# Nanobody Contacts on a Colicin D Immunity Protein Domain

## The Covered Surface

The binder covers a mostly helical surface of its target, a colicin D immunity protein domain-containing protein from an unclassified Bradyrhizobium. Proteins of this family protect colicin-producing bacteria from their own toxin. The surface is mixed in character: the target's K26, E29 and R30 supply charge, while its Y56, L58 and F60 lead into a loop at Y61 and offer greasy and aromatic groups.

Target sequence: MNPIDEIRGLLTKILREPSSRKETVKEFERYYGGIGTIARRSIGGDVLDILDDLVYDLAFYVPDPATRAQDPSYYGDERLVKEVDVALRLLSQAGIVVPLGQR

The binder is a nanobody of 122 residues, numbered sequentially along the chain.

Starting nanobody sequence: QVQLQESGGGSVQAGGSLKLSCAASGRKARGVVIGWFRQAPGQDREFVATIDLRGDTDYADSVKGRFTISRDNAKNTGYLQMNSLKPEDTAVYYCAAKHGAGNRDEDTYDYWGQGTQVTVSS

Here is the predicted structure of the unmutated complex.
């Protein structure tokens, strides 16, 4: 369907399915990073900004505790869930907000 | 903005070794996936290896077991250790970077180095 529905599905899966969470984060990174120029135009600038910020932050998600201890900027599942939940809420607000220039 | 500076290229005999470096700098250099691609004269550029911030790697089949990609996250620098070099490894080697997941498709990489020549004599 449209890329936003696929993305929301992947982000929701990260929240709901802890056992596959690392793999689902990688799947989201691959899906979003592979979106072509035409599809990116259909997404919209505000949504792209939200997703670009999330992808940047997700690079620092490190589920392995030994590797995570190597740098204080690395984080685990607790912060991952918070970051993904915030992104989903911002996406809903961007999707709900009708531009005032609708006149 | 990410800038990439390659080093370590040169000439070696077949069976020899070289280590390439790629230093990433700039506002968004932390967290980039670092990749290596190569291009021999008259051929398309081909994927060699990639490594993300988490240390997850991928290699082209032609280099598995001979090349090792690594990184020093404190320095934002990636390395490509090339062992058991063959004449067919002769190419210009390019460092590339992107955010998100590693990918074999060069078109997904936003930032590119100038390239460094590797020449392997028989």
């Amino acid at each position: 369907m449209n890329p936003i529905d696929e993305i929301r599905g992947l982000l929701t899966k990260i929240l709901r399915e802890p056992s596959s969470r690392k793999e689902t984060v990688k799947e989201f990174e691959r899906y979003y990073g592979g979106i072509g120029t035409i599809a990116r135009r259909s997404i919209g600038g505000d949504v792209l900004d939200i997703l670009d910020d999330l992808v940047y932050d997700l690079a620092f998600y490190v589920p392995d505790p030994a590797t995570r201890a190597q740098d204080p900027s690395y984080y685990g599942d607790e912060r991952l869930v918070k970051e993904v939940d915030v992104a989903l809420r911002l996406l809903s607000q961007a999707g709900i907000v009708v531009p005032l220039g609708q006149r | 903005q990410v800038q990439l500076q390659e080093s370590g290229g040169g000439s070696v005999q077949a069976g020899g070794s070289l280590k390439l470096s790629c230093a990433a700098s700039g506002r968004k250099a932390r967290g980039v996936v670092i990749g290596w691609f190569r291009q021999a004269p008259g051929q398309d550029r081909e994927f060699v290896a990639t490594i993300d911030l988490r240390g997850d790697t991928d290699y082209a089949d032609s280099v598995k077991g001979r090349f090792t990609i690594s990184r020093d996250n404190a320095k934002n620098t990636g390395y490509l250790q090339m062992n058991s070099l063959k004449p067919e490894d002769t190419a210009v080697y390019y460092c590339a970077a992107k955010h998100g997941a590693g990918n074999r498709d060069e078109d997904t990489y936003d930032y590119w180095g100038q390239g460094t020549q590797v020449t392997v004599s028989s």

In the starting complex, CDR2 does much of the polar work. Binder R54 forms a salt bridge with target E29 and hydrogen-bonds to the backbone of target L58 and Y61, while binder D56 pairs with target K26. Binder L53 and R30 both rest on target F60, and R30 also hydrogen-bonds to target S73. From CDR3, binder H99 lies against target Y56 and binder A101 against target E29 and R30.

Structures and outcomes alike are computer predictions, resting on how a model rates the interface; nothing here has been measured. Each variant is compared with the current lead, which at first is the starting nanobody.

## CDR3 and the Edge of CDR1

In simulations of the complex, the A101->Y variant is predicted to bind less favorably than the current lead. A101 is a small CDR3 residue nestled against target E29 and R30. The model does not place Y101 reliably, so no replacement contact can be read. A likely reason is size: the large ring may not fit where a methyl group did. The lead is unchanged.

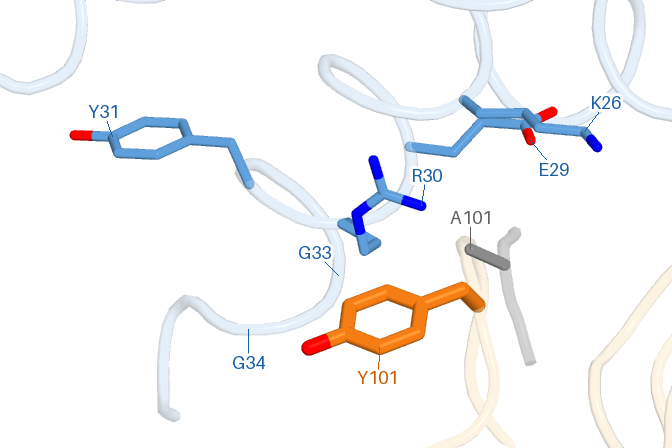
Close-up of A101->Y, with the old side chain in gray, the new one in orange and target residues including E29, R30 and G33 in blue. In every panel, a dashed line is a polar contact in that particular model; the text follows the consensus of the predictions, so the two can differ.

In comparison to the current lead, the binder carrying A101->V and T108->H shows a predicted loss of affinity for the target. A101 again gives up its place against target E29 and R30, and T108, also in CDR3, has only a light touch on target G33. Neither new side chain is positioned with confidence. Both are bulkier than the originals, which may be the difficulty, but the pair cannot be separated. The lead stands.

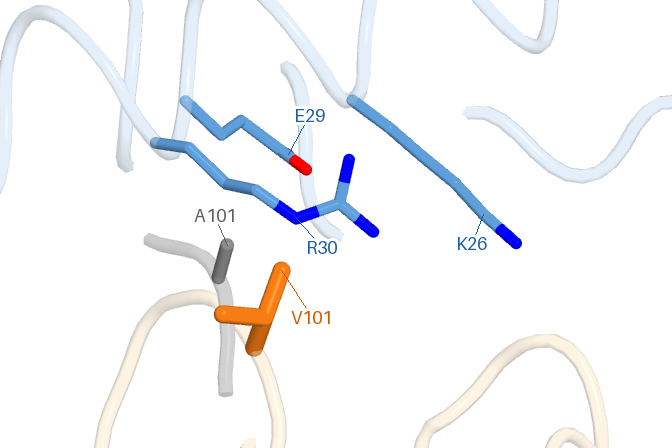
Close-up of A101->V beside target K26, E29 and R30.

K28->N was evaluated for its effect on binding to the target, and the predicted call is unfavorable. K28, in CDR1, makes slight contact with target Y56. The position of N28 is unclear in the model. Asparagine is shorter and carries no charge, so it probably reaches the target less well than lysine. K28 stays in the lead.

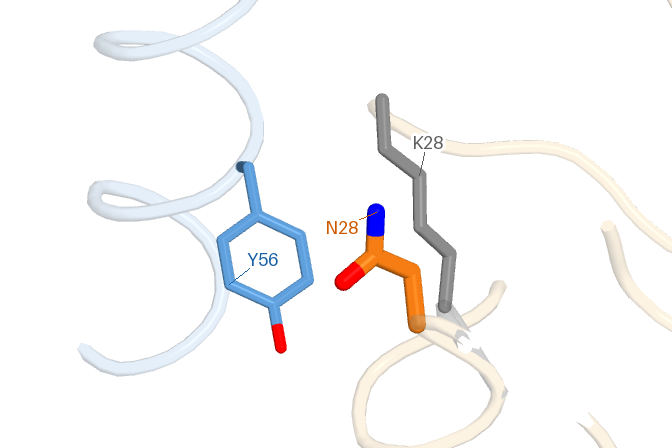
Close-up of K28->N near target Y56, with the variant laid onto the earlier design's pose.

G100->F is predicted to be unfavorable for binding. G100 sits in CDR3, just grazing target E29 and V55. F100 has no dependable placement, so its contacts remain unknown. Glycine has no side chain, and a phenyl ring probably asks for more room than this close approach allows. G100 is retained.

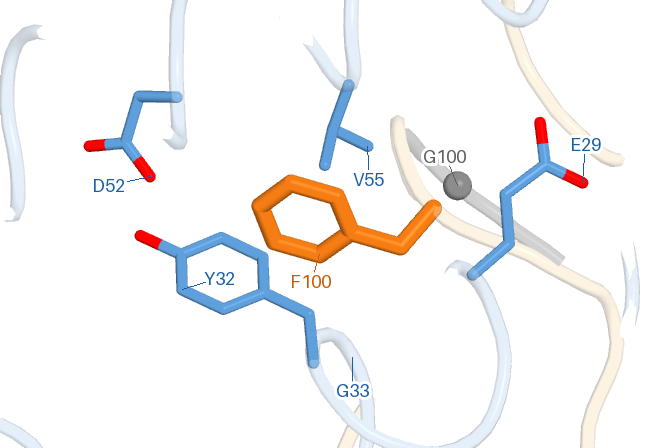
Close-up of G100->F near target E29, G33 and V55.

In simulations of the complex, the A101->K variant is expected to bind less favorably than the current lead. Lysine could in principle pair with target E29, but target R30 is also next to this position and carries the same charge as lysine. The model gives no trustworthy position for K101. The side chain's length may be the larger problem, as it would also be for tyrosine here. The lead keeps A101.

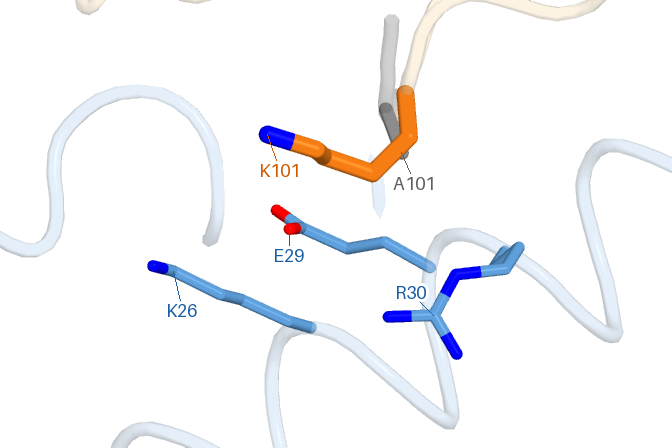
Close-up of A101->K beside target K26, E29 and R30.

## The Loops around the Target's E29 and F60

In comparison to the current lead, the binder carrying G31->W and R54->L shows a predicted loss of affinity for the target. G31, in CDR1, lightly meets target A59 and F60; R54, in CDR2, holds target E29 and the backbone of L58 and Y61. Neither replacement is resolved with confidence. Leucine cannot supply the charge or hydrogen bonds of R54, a plausible cost, though the bulky W31 may contribute too. Both mutations are dropped.

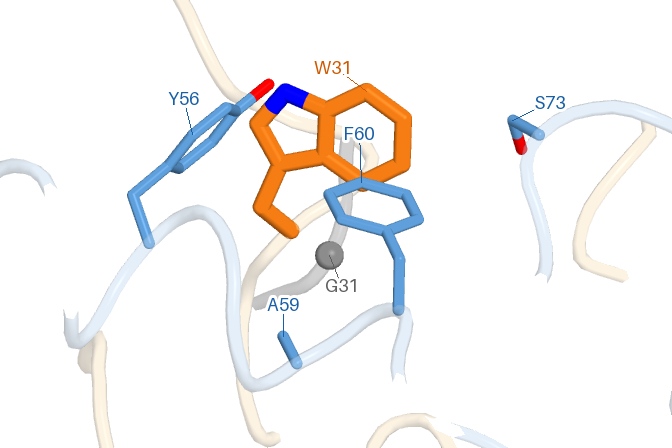
Close-up of G31->W near target Y56, A59 and F60, with the variant laid onto the earlier design's pose.

R54->Y together with A101->Q was evaluated for its effect on binding to the target, and the predicted call is unfavorable. The first mutation removes the arginine that pairs with target E29; the second enlarges the alanine resting on target E29 and R30. Neither Y54 nor Q101 settles into a reliable position. Tyrosine can hydrogen-bond but normally has no positive charge to offer E29, which may explain part of the result. The lead does not change.

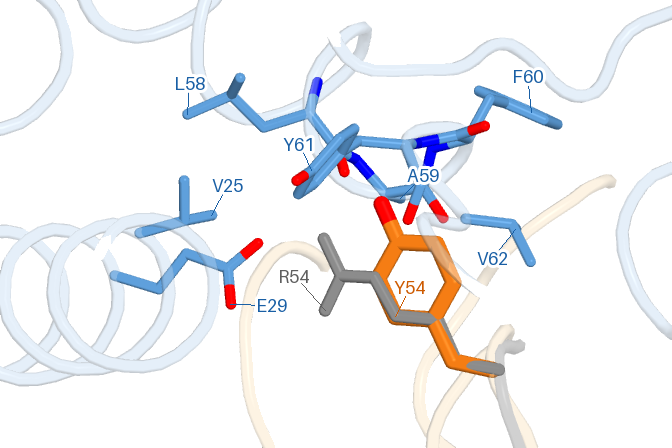
Close-up of R54->Y near target E29, L58 and Y61, with the variant laid onto the earlier design's pose.

R54->W is predicted to be unfavorable for binding. Here position 54 changes alone, so the loss belongs to this mutation. The arginine's salt bridge with target E29 and its hydrogen bonds to the backbone of target L58 and Y61 have no confirmed substitute, because W54 is poorly defined. Tryptophan brings a large aromatic surface but no charge, and that surface seems unable to compensate. R54 remains.

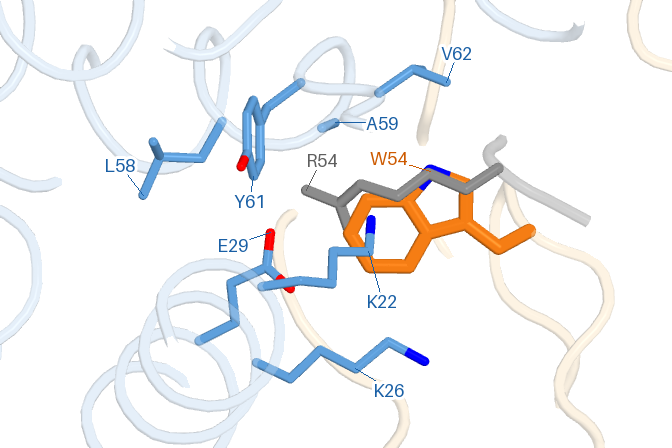
Close-up of R54->W near target E29, L58, A59 and Y61.

In simulations of the complex, the A101->F variant is predicted to bind less favorably than the current lead. The alanine's close contact with target E29 and R30 is again replaced by a side chain the model cannot place firmly. Phenylalanine is much larger than alanine and brings no polar group to this charged pair, so crowding is a reasonable inference. A101 stays.

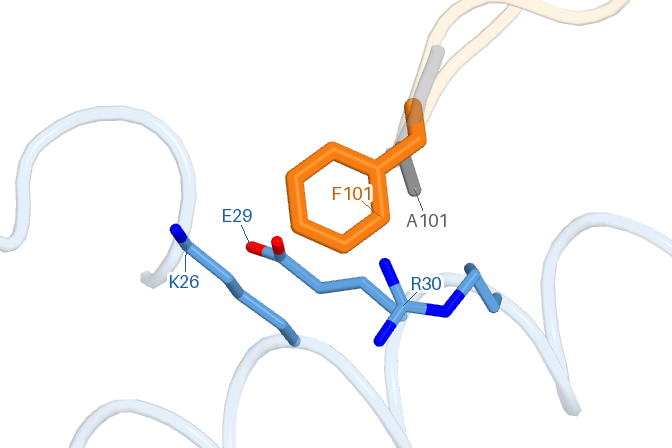
Close-up of A101->F beside target K26, E29 and R30.

In comparison to the current lead, the binder carrying R30->I and G100->R shows a predicted loss of affinity for the target. Binder R30, in CDR1, leans on target F60 and hydrogen-bonds to target S73; G100 only grazes target E29 and V55. The new side chains have no well-defined positions. Isoleucine cannot hydrogen-bond through its side chain, and R100 adds bulk beside the target, so either could be responsible. Neither is kept.

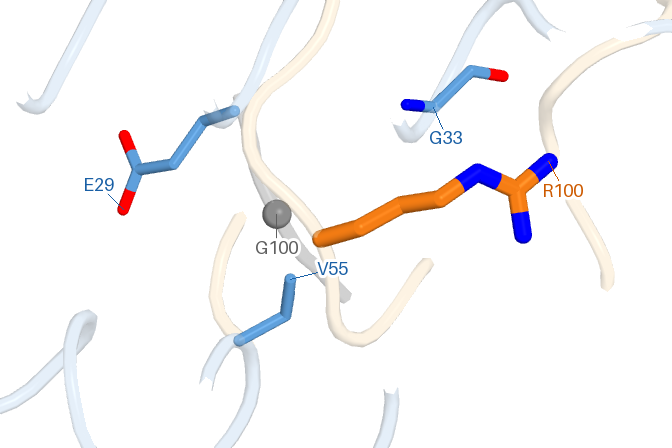
Close-up of G100->R near target E29, G33 and V55, with the variant laid onto the earlier design's pose.

R54->I together with A101->Q was evaluated for its effect on binding to the target, and the predicted call is unfavorable. As before, R54 is the partner of target E29 and A101 the small neighbor of target E29 and R30. Both replacements lack a confident position. Isoleucine is neutral and nonpolar, so it cannot stand in for arginine's charge, although Q101 may share the blame. The lead is unchanged.

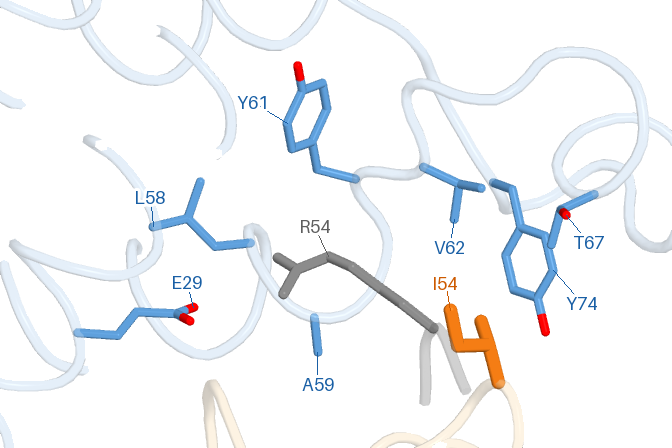
Close-up of R54->I near target E29, L58, A59 and Y61.

R30->N together with D107->E is predicted to be favorable for binding. Binder R30 gives up its contact with target F60 and its hydrogen bond to target S73, while N30 gains a hydrogen bond to target Y56. D107, in CDR3, has no steady contact with the target, and neither does E107. The shorter, polar asparagine may suit Y56, but the gain belongs to the pair, since neither mutation is tested alone. Both are carried forward in a new lead.

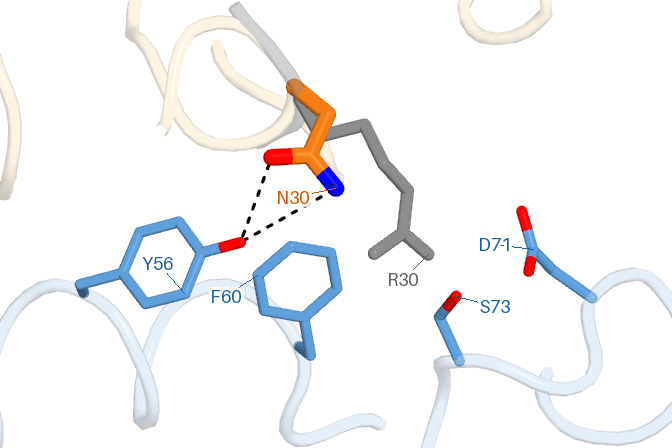
Close-up of R30->N near target Y56, F60 and S73.

## CDR2 over the Target's A59 and F60

In simulations of the complex, the variant with L53->Y and R54->I is predicted to bind less favorably than the current lead. In this lead, L53 rests on target A59 and F60, and R54 touches A59 besides holding E29 and the backbone of L58 and Y61. Neither Y53 nor I54 is placed with confidence. Loss of the arginine's charge is a likely contributor, but the effect of Y53 cannot be separated from it. Both mutations are discarded.

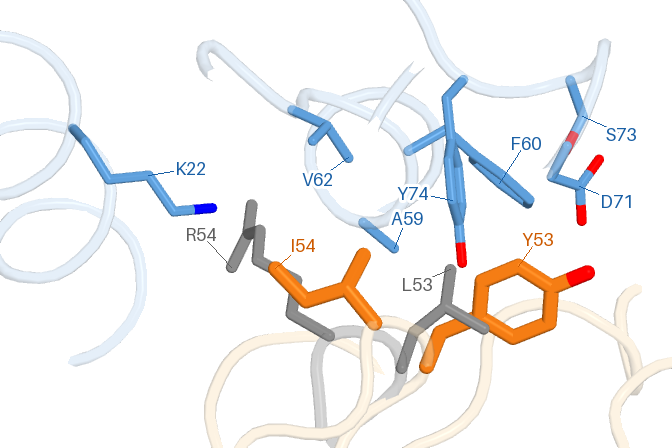
Close-up of L53->Y and R54->I near target A59, F60 and Y74.

In comparison to the current lead, the binder carrying L53->P shows a large predicted gain in affinity for the target. P53 keeps the contact with target A59, gives up the one with F60, and makes a hydrogen bond from its backbone to target Y74. Elsewhere, binder D56 adds a salt bridge with target K22. Proline is compact and nonpolar, which plausibly suits a close fit over A59. This mutation acts alone, so the gain is its own, and P53 enters the lead.

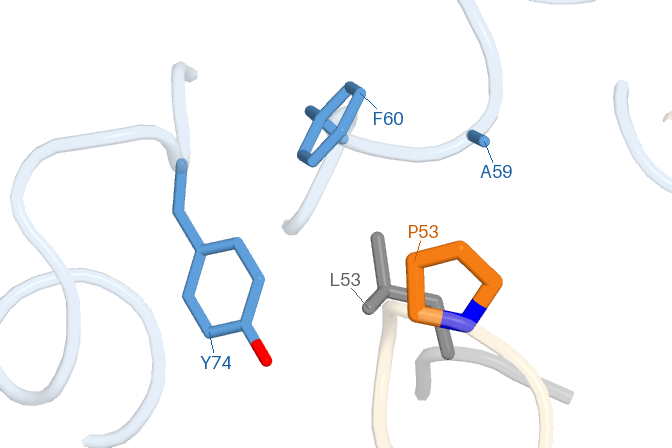
Close-up of L53->P near target A59, F60 and Y74.

P53->I together with H99->R was evaluated for its effect on binding to the target, and the predicted call is strongly unfavorable. I53 rests on target Y56 and A59 but lacks the backbone hydrogen bond to Y74. R99 exchanges a light touch on target V55 and Y56 for a salt bridge with target D52. The whole pose shifts, and the contact between binder K28 and target Y56 and the salt bridge between binder D56 and target K22 disappear. One new charge pair apparently does not repay these losses, though the two mutations cannot be judged apart. The lead keeps P53 and H99.

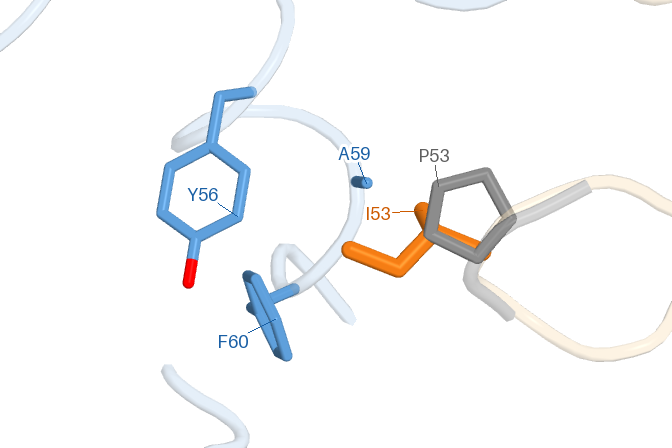
Close-up of P53->I near target Y56, A59 and F60, with the old binder laid onto the new pose.

## CDR1, CDR2 and CDR3 along the Target's Helices

G31->Q together with G100->K is predicted to be strongly unfavorable for binding. Both glycines approach the target closely: G31 brushes Y56, A59 and F60, and G100 brushes E29 and V55. Q31 and K100 cannot be positioned reliably. Each adds a long side chain where there was none, so crowding is the simplest inference, without showing which glycine matters more. Neither mutation is adopted.

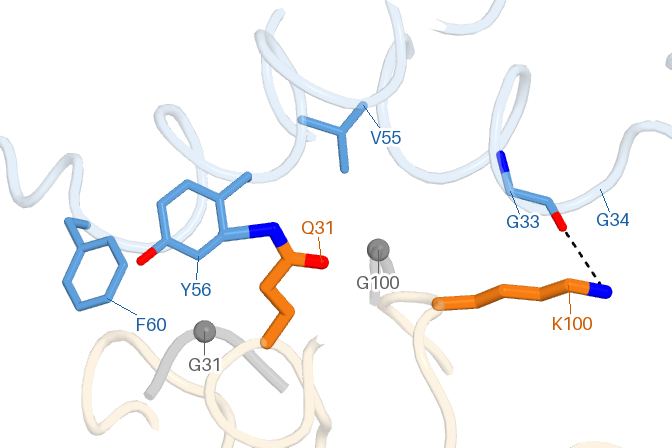
Close-up of G31->Q and G100->K near target G33, V55, Y56 and F60.

In simulations of the complex, the variant with G55->K and N103->F is predicted to bind more favorably than the current lead. Neither original residue has a steady contact with the target. K55, in CDR2, now just reaches target Y74, while F103, in CDR3, lies against target R30, G33 and G34. The backbone of binder G102 also gains a hydrogen bond to target R30, although D56 loses its salt bridge with target K22. The broad, flat ring of F103 probably suits the open surface at the two glycines, but the gain is shared by the pair. Both mutations join the lead.

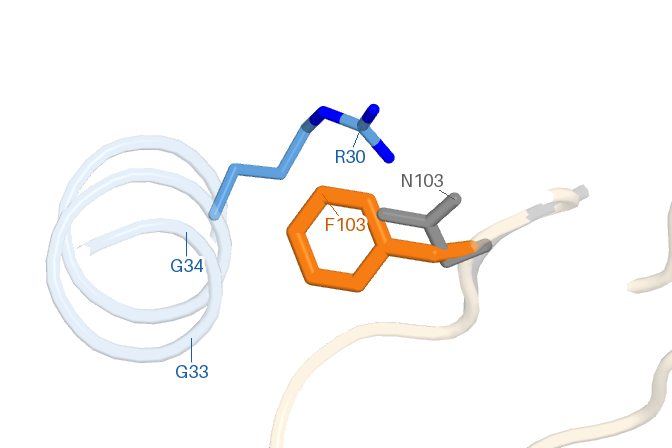
Close-up of N103->F against target R30, G33 and G34.

In comparison to the current lead, the binder carrying D52->E and R54->Y shows a large predicted loss of affinity for the target. Binder D52 has no steady contact with the target, whereas R54 holds E29, the backbone of L58 and Y61, and the surfaces of A59 and V62. Neither E52 nor Y54 has a dependable position. Losing the positive charge opposite E29 is the likelier cost, but the pairing leaves some doubt. The lead remains as it was.

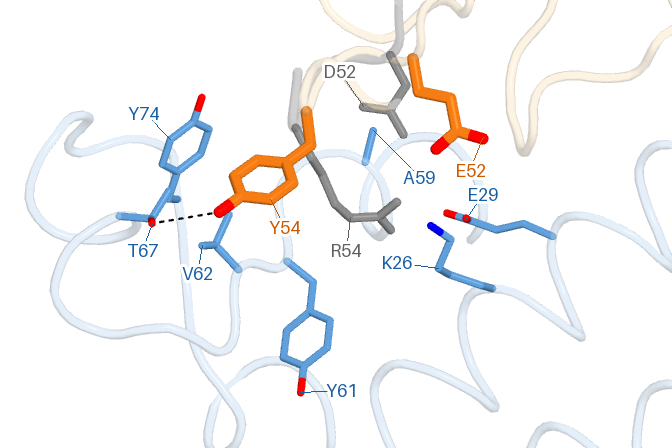
Close-up of D52->E and R54->Y near target E29, A59, Y61 and V62.

## The Final Interface

The best design overall is the variant that adds G55->K and N103->F to R30->N, L53->P and D107->E. It is predicted to bind far more favorably than the starting nanobody, and its modelled interface is confident.

Final nanobody sequence: QVQLQESGGGSVQAGGSLKLSCAASGRKANGVVIGWFRQAPGQDREFVATIDPRKDTDYADSVKGRFTISRDNAKNTGYLQMNSLKPEDTAVYYCAAKHGAGFRDEETYDYWGQGTQVTVSS

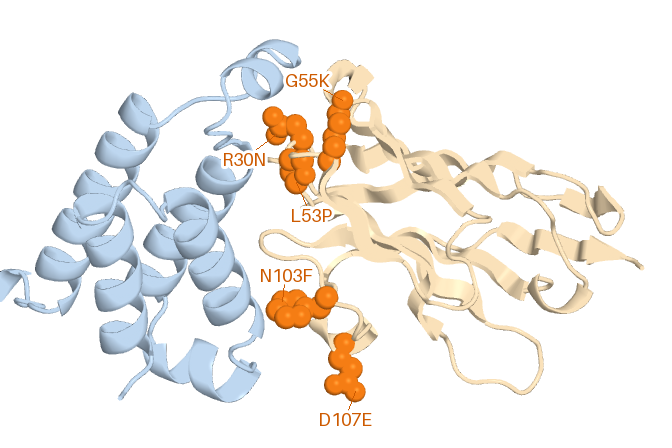
The whole final complex, with the target in pale blue, the binder in pale orange and the side chains that differ from the start as orange spheres.

## What This Target Wants from a Binder

The predictions favor a positively charged, hydrogen-bonding side chain at binder position 54, opposite target E29. Every neutral replacement of R54 scores worse, and tryptophan does so alone. The nearby acidic D56 faces target K26 and merits keeping, though no variant tests it.

At position 53, the predictions favor compact proline over leucine, next to target A59 and Y74. Isoleucine and tyrosine appear only in losing pairs, so their own effects are less certain.

Position 101 favors alanine. Tyrosine, lysine and phenylalanine each lose alone, and valine and glutamine lose in company, which argues against larger groups beside target E29 and R30. Glycine looks best at position 100, where phenylalanine loses alone, and probably at 31, where only paired changes are tried.

In CDR1, K28 is worth keeping: in the final model it pairs with target D53 and rests on target Y56. A small polar asparagine at position 30 also fits Y56, though its benefit is not separated from that of D107->E. An aromatic residue at position 103 has a promising place against target R30, G33 and G34, with the same caution about G55->K.

Overall, the predictions favor preserving the charge pairs, keeping side chains small where the loops run close to the target, and adding aromatic surface only where there is room for it.